# Minibinder designs against a GNAT family N-acetyltransferase

The target was a GNAT family N-acetyltransferase from Phaeodactylibacter sp.

Target sequence: MLEITTSRLRLIALSLEQLNLLINNMDQLQEQLGLTPFDVQLTPEFDAEYIESIQEFCLPQVEAYPEDYAWFTHWIVVHQTDNRRIGGIGLGGLPDEQGESMIGYYIDPRYAGRGLATEAAGALCNWLGRDVRLDALIATVPVGHIASERVLQKIGFEQISVDEGLGLWRKEV

Starting binder sequence: MDDKAREVVLEVYKKLSKKFQELRERGESEEEIRSEMFKLYRELKEEIKEQFPDIAPFVHYLLILFFILL

The two are predicted to dock like this:
């Protein structure tokens, strides 16, 4: 099981078996990982879309590329003290021809404002930077979404462009 | 492999960002913004499935992570 530990968090790269559990039986996944049950707060419409996206992208990619599954799987963010899954991180697959990959992440709003997104995404960025194929990570946020911009700044991303209200941010690794 | 896939994701993100800004500048409630943004998300998802079926799962996955951020 691939896992990164920080001072407050565990980041777990879900295996193929664990992805199937997330898709089909979240309670079973949490039980097998020894986690306290906790439902990340999304609206019902987004819960279904979230699961569908993992089933359509992560699952087949992890099956096709088992040696590089860390780049294709969904990572979950576990709060150590509360022993709860409180968020997730996704990647755009293996680095492209420019050595770049995209990153996206979320933390449950009940855990917002504690520096946990910075800690989680920062730790994963640093770990991914060990892979010589990666030159930089790309993240995007709407211009003026202050909380997200602050997280990216703290991790070491720099805004490299703005286009029609979209901020494009890049972190060299 | 996929300057095209990244380009498609970024174009979709721009459309979502622009709409979000417009709704916020009009002073719409958070609930109204979420409702309208979800409608646009669904339209874009279906459009990408039709136009770029081989990369649609990739685009959808990154869209969800981006959209949750909003």
């Amino acid at each position: 099981m691939l896992e990164i530990t920080t001072s407050r968090l565990r980041l777990i790269a879900l295996s193929l078996e664990q992805l199937n559990l997330l898709i089909n039986n979240m309670d079973q996944l949490q039980e097998q990982l020894g986690l306290t049950p906790f439902d990340v707060q999304l609206t019902p419409e987004f819960d279904a879309e979230y699961i569908e996206s993992i089933q359509e992208f992560c699952l087949p990619q992890v099956e096709a590329y088992p040696e590089d599954y860390a780049w294709f799987t969904h990572w979950i963010v576990v709060h150590q003290t509360d022993n709860r899954r409180i968020g997730g991180i996704g990647l755009g697959g293996l680095p492209d021809e420019q050595g770049e990959s995209m990153i996206g992440y979320y933390i449950d709003p009940r855990y917002a404002g504690r520096g946990l997104a910075t800690e989680a995404a920062g730790a994963l960025c640093n770990w991914l930077g060990r892979d010589v194929r990666l030159d930089a990570l790309i993240a995007t946020v709407p211009v003026g979404h202050i909380a997200s911009e602050r997280v990216l700044q703290k991790i070491g991303f720099e805004q490299i462009s703005v286009d029609e209200g979209l901020g494009l941010w890049r972190k060299e690794v | 492999m996929d300057d095209k896939a990244r380009e498609v994701v970024l174009e979709v993100y721009k459309k979502l960002s622009k709409k979000f800004q417009e709704l916020r500048e009009r002073g719409e409630s958070e609930e109204e913004i979420r409702s309208e943004m979800f409608k646009l998300y669904r339209e874009l998802k279906e459009e990408i499935k039709e136009q770029f079926p081989d990369i649609a799962p990739f685009v959808h996955y990154l869209l969800i992570l981006f959209f949750i951020l909003l």

Nothing here was measured experimentally; all structures and binding effects are computational predictions.

## 1. D3A+R24E+F66I

Binder D3, in helix 1, lay near the like charges of target D96 and E97, while binder R24 had no lasting contact. In helix 3, F66 rested against target T140, P142 and L166. Against the parent sequence (the best design so far), these mutations were predicted to leave a poorer binder.

A3 and E24 made no stable contacts, and I66 only grazed target T140. Losing the ring's hydrophobic coverage may have outweighed any relief of charge repulsion, although no mutation was isolated.

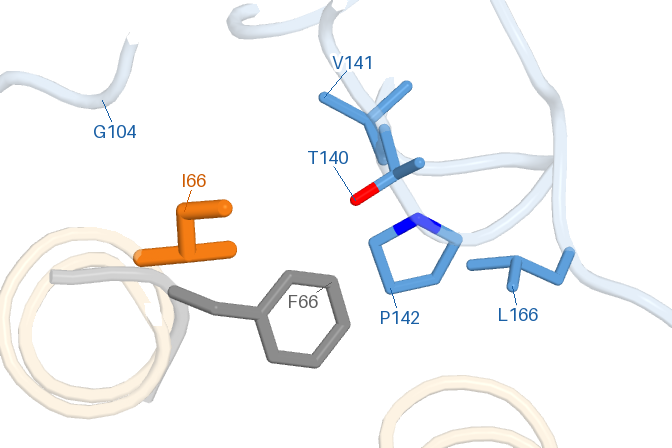
F66I, with the old side chain gray, the new one orange and target residues, including T140, P142 and L166, blue. Throughout, dashed lines are the polar contacts of just the one model drawn; the description keeps to bonds found in a majority of the models.

## 2. Y13L

Binder Y13, in helix 1, lay against target M102, T140 and L166. Y13L was worth a look, because it was predicted to improve binding.

Leucine kept target T140 and L166 but gave up M102. Binder I64 gained target F46 and S53, and binder F66 gained V141, while the R42 salt bridge to target E49 and the L62 contact with target G92 disappeared. The smaller side chain may have let helix 3 settle more favorably. This design became the parent sequence.

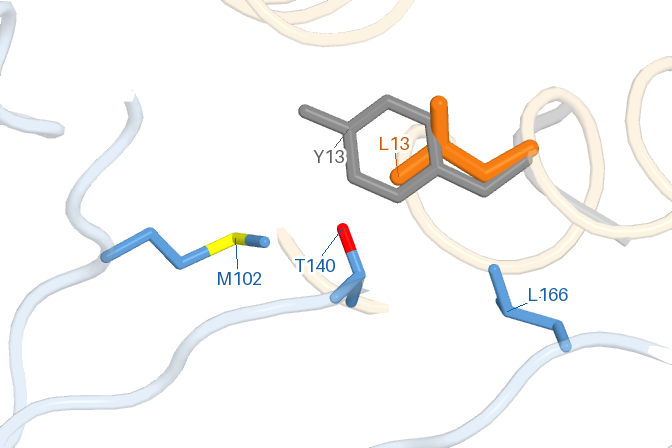
Y13L with target M102, T140 and L166.

## 3. F20L

Binder F20, in helix 1, touched target P142. With F20L, predicted binding held roughly steady.

Leucine reached the same proline, suggesting that this contact did not require a ring. Binder K18 gained a salt bridge to target E164, while binder F66 and L70 lost target T140 and P142, respectively. The mutation was not kept.

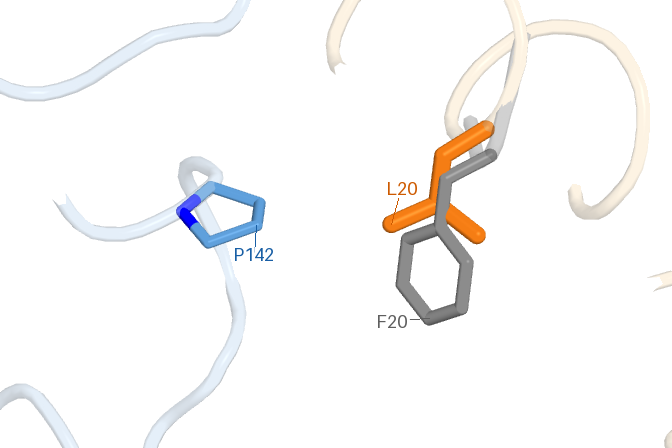
F20L beside target P142.

## 4. F58Y

Binder F58, in helix 3, sat against target F57 and G92. As a result of F58Y, predicted affinity was neither appreciably gained nor lost.

Tyrosine preserved both contacts, and its hydroxyl found no hydrogen-bond partner on the target, so the shared ring probably did the work. The parent sequence stayed as it was.

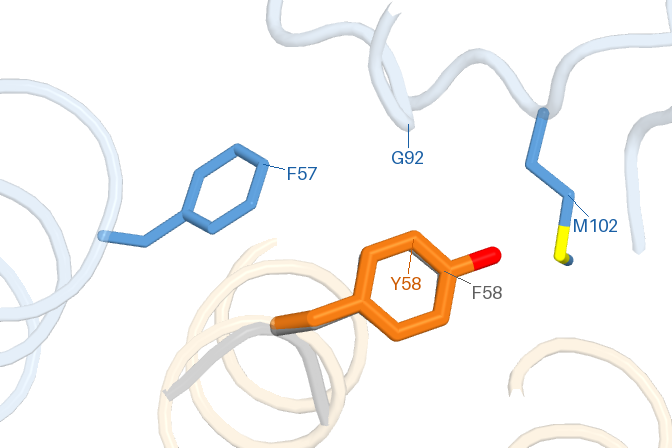
F58Y with target F57, G92 and M102.

## 5. K45R+P57L

Binder K45, in helix 2, formed salt bridges with target E49 and E52. Binder P57, in helix 3, nestled against target E56 and F57. For this variant, the interface was predicted to bind far worse.

R45 retained both salt bridges, but L57 lost target F57. Binder Y41 lost its hydrogen bond to target E49, and binder F66 shifted from target T140 and V141 toward M102 and I103. Replacing the rigid proline may have unsettled helix 3, though arginine could not be ruled out. Both mutations were dropped.

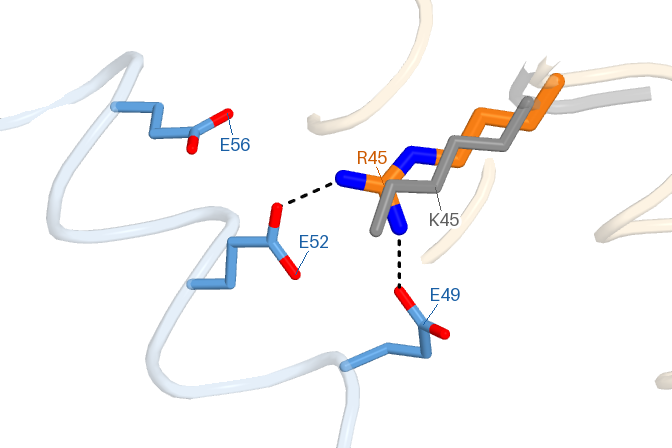
K45R with target E49, E52 and E56.

## 6. L10R+K14A+P57D

In helix 1, binder L10 brushed target M102, T140, L166 and L168, while K14 contacted target L166 and formed a salt bridge with D163. Binder P57 touched target E56 and F57. In this variant, the modelled interaction was weakened.

R10 only skimmed target D163 and L168, and A14 touched E164 with no salt bridge. Binder D57 lost target F57 and placed a negative charge beside target E56. Both the missing ion pair and the new repulsion were plausible costs, and the design was set aside.

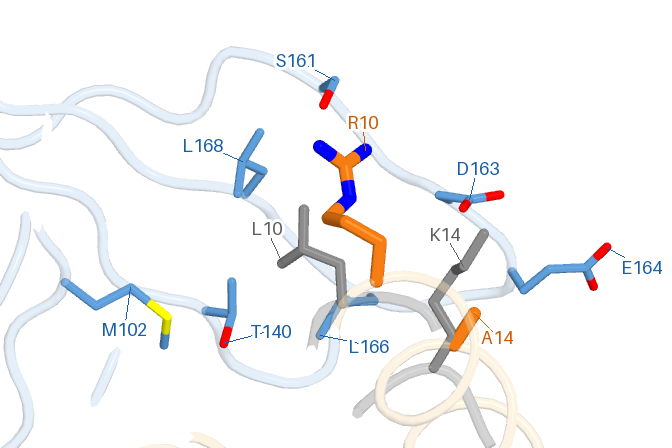
K14A and L10R with target residues including D163, E164, L166 and L168.

## 7. Y41R

Binder Y41, in helix 2, leaned on target F46 and E49 and hydrogen-bonded to the latter. Against the parent sequence, Y41R was predicted to leave a poorer binder.

Arginine formed a salt bridge with target E49 but lost F46, as did binder F38. The binder's K45 salt bridge to target E52 and H60 hydrogen bond to target E49 also vanished. An extra charge apparently could not replace the ring and the interactions around it, so tyrosine stayed.

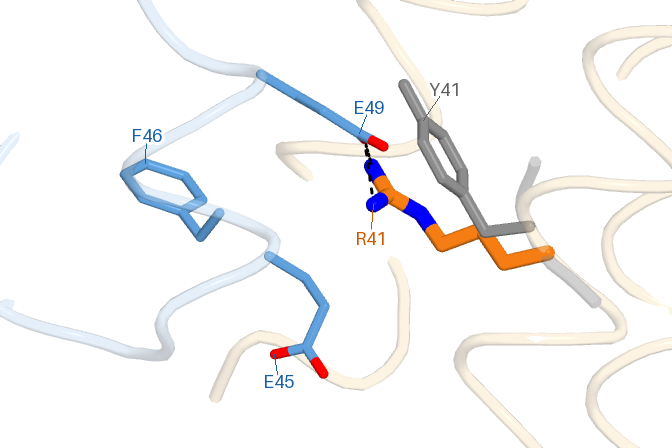
Y41R with target E45, F46 and E49.

## 8. F38Y

Binder F38, in helix 2, covered target E45, F46 and E49. F38Y was worth a look, because it left predicted binding about where it was.

Tyrosine held target E45 and F46 and let go of E49. Keeping a ring against the target's phenylalanine seemed sufficient, with no evident benefit from the hydroxyl. The mutation was not carried forward.

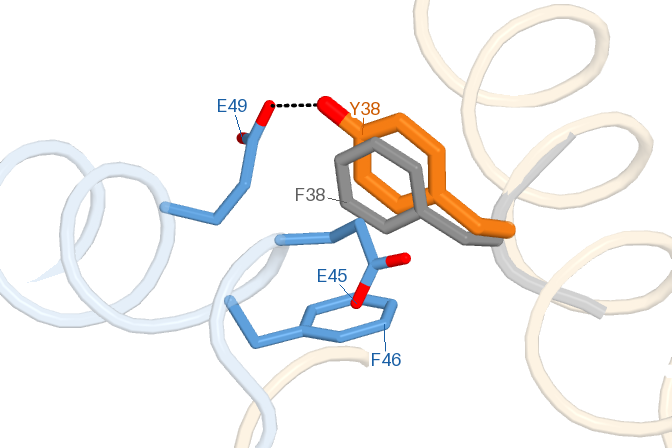
F38Y with target E45, F46 and E49.

## 9. D3E+R6M+S17T

Along helix 1, binder D3 lay near target D96 and E97, R6 formed a salt bridge with target E100, and S17 touched target G165 and L166. With these mutations, computed binding held about steady.

E3 had no persistent contact, M6 traded the salt bridge for target M102, and T17 added target P142. Binder F66 lost target T140 and V141. Gains and losses may have cancelled, and the parent sequence was retained.

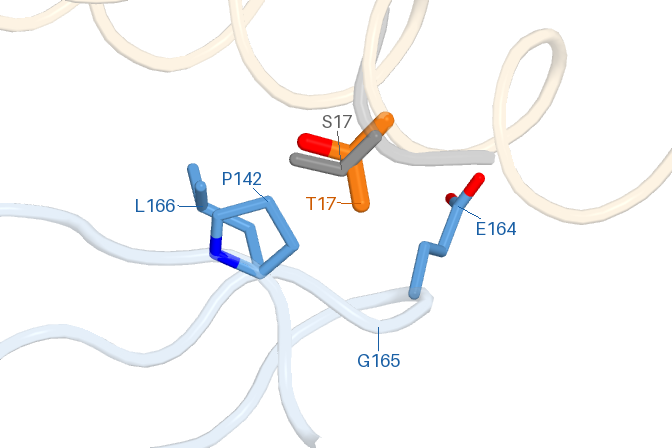
S17T with target P142, E164, G165 and L166.

## 10. K49H

Binder K49, in helix 2, made only glancing contact with target E52. As a result of K49H, predicted affinity was essentially neither gained nor lost.

Histidine made no lasting contact, consistent with a peripheral position that contributed little. It was not adopted.

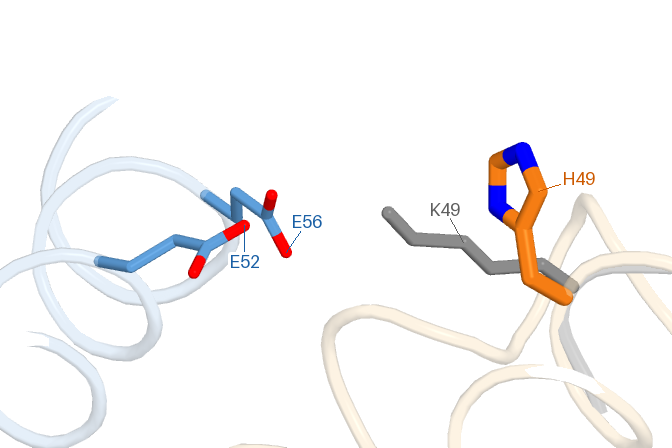
K49H near target E52 and E56.

## 11. L13W+F38N+P57F

These mutations spanned all three helices. Binder L13 touched target T140 and L166, F38 covered target E45, F46 and E49, and P57 met target E56 and F57. For this variant, the interface was predicted to bind much worse.

W13 exchanged target T140 for P142, N38 kept only target E45, and the new phenylalanine kept only target F57. Binder F66 lost target T140, V141 and P142, moving toward M102 and G104. Tryptophan may have crowded it out, in keeping with leucine's advantage over tyrosine, but either other mutation could have contributed. None was kept.

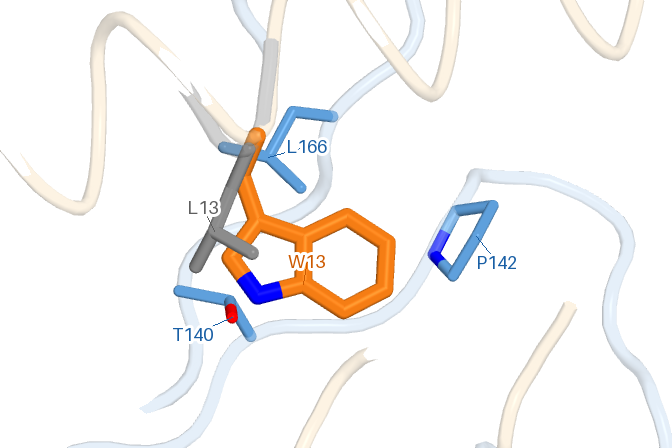
L13W with target T140, P142 and L166.

## 12. K18N+Y61F

Binder K18, in helix 1, grazed target E164. In helix 3, Y61 lay among target S53, I54, F57, C58 and G90 and hydrogen-bonded to H74. In this variant, the predicted interaction was greatly weakened.

N18 gained a hydrogen bond to target E164, while F61 lost the bond to target H74 and the contact with I54. The missing hydroxyl was the likelier cause, since it probably anchored the ring in its pocket, but it was not tested alone. The pair was discarded.

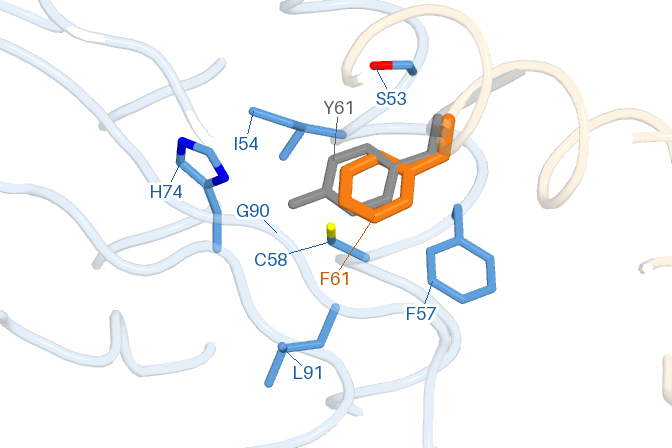
Y61F with target residues including S53, I54, F57 and H74.

## 13. S17T+L62M

Binder S17, in helix 1, touched target G165 and L166, and L62, in helix 3, touched target M102. Against the parent sequence, this pair was predicted to leave a better binder.

Threonine, with its extra methyl group, again added target P142, and the longer, flexible methionine reached target G92 as well as M102. Both may have filled small gaps. S17T had also appeared in the neutral design 9, but the different accompanying mutations prevented assigning credit. This design became the parent sequence.

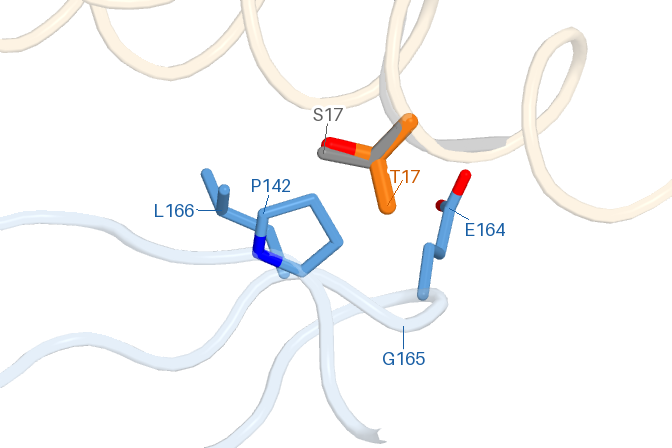
S17T beside target P142, G165 and L166.

## 14. R24S+K45P+F66H

Binder R24 had no stable contact, K45 formed salt bridges with target E49 and E52, and F66 rested on target P142 and L166. The combination was worth a look, because it was predicted to impair binding severely.

S24 stayed clear of the target. P45 lost both salt bridges, and proline may also have distorted helix 2, where Y41 lost its hydrogen bond to target E49. H66 hydrogen-bonded to target T140 but abandoned P142 and L166, probably a poor trade on a hydrophobic patch. The parent sequence was unchanged.

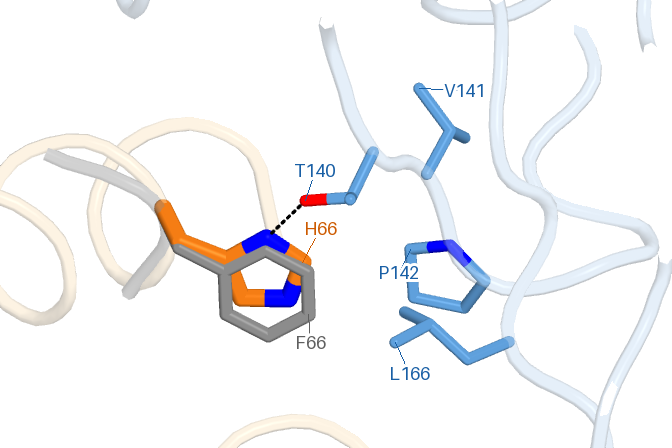
F66H with target T140, V141, P142 and L166.

## 15. F20Y+F67T+L69A

In the current parent sequence, binder F20 no longer had a consistent contact. Near the end of helix 3, F67 touched target F46, and L69 brushed target Y105, H145 and S148. With these mutations, predicted binding improved.

Y20 settled against target P142 and H145, while the smaller T67 and A69 kept their predecessors' contacts. Binder Q21 gained a hydrogen bond to the target G165 backbone, and binder Y41 gained target F46 but lost its hydrogen bond to E49. Tyrosine's added reach or reduced crowding may have helped; the effects were not separated. All three were kept.

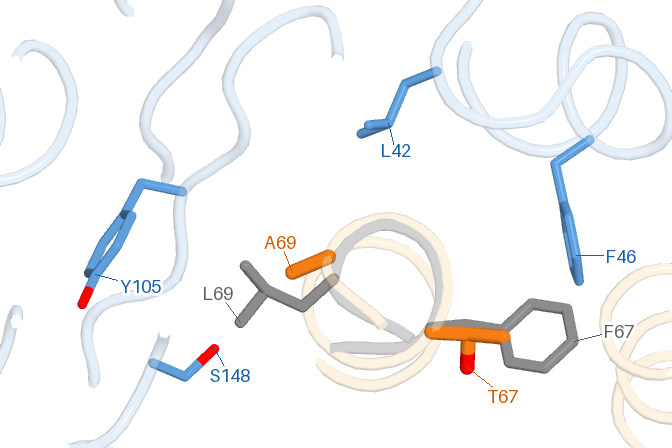
L69A and F67T with target L42, F46, Y105 and S148.

## What the predictions favored

Design 15 was the best overall, carrying Y13L+S17T+F20Y+L62M+F67T+L69A. Its interface was modelled with confidence, and it was predicted to bind far better than the starting design.

Final binder sequence: MDDKAREVVLEVLKKLTKKYQELRERGESEEEIRSEMFKLYRELKEEIKEQFPDIAPFVHYMLILFTIAL

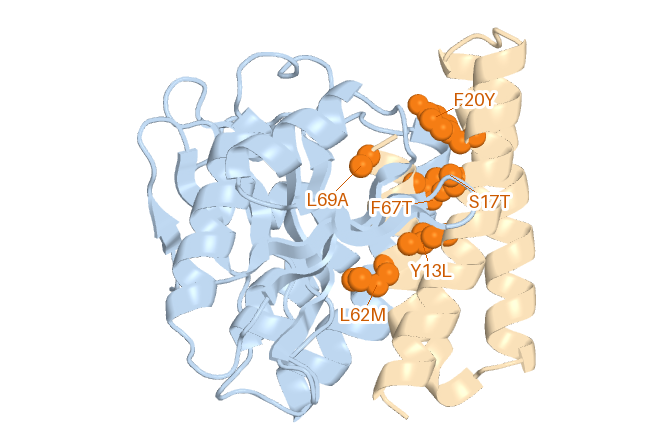
The final complex, with the target pale blue, the binder pale orange and side chains that differ from the start as orange spheres.

Helix 3 carried the core of the interface. The predictions favored keeping binder Y61 with its hydroxyl at target H74, P57 and an aromatic residue at 58 against target F57, and F66 over target T140, P142 and L166. Methionine suited binder position 62, and small side chains sufficed at 67 and 69. Binder I64, L65 and I68 supplied further hydrophobic contacts but were never varied.

On helix 1, the predictions favored leucine at 13, with T17 and Y20 beside target P142 and K14 paired with target D163. On helix 2, they favored rings at 38 and 41 against target F46, and a positive charge at 45 facing target E49 and E52.

Arginine at binder position 41 was predicted to weaken binding by itself. The other things to avoid came only from combined mutations and were less certain: replacing P57 or F66, removing the Y61 hydroxyl or the K14 charge, and placing tryptophan at 13, asparagine at 38 or proline at 45.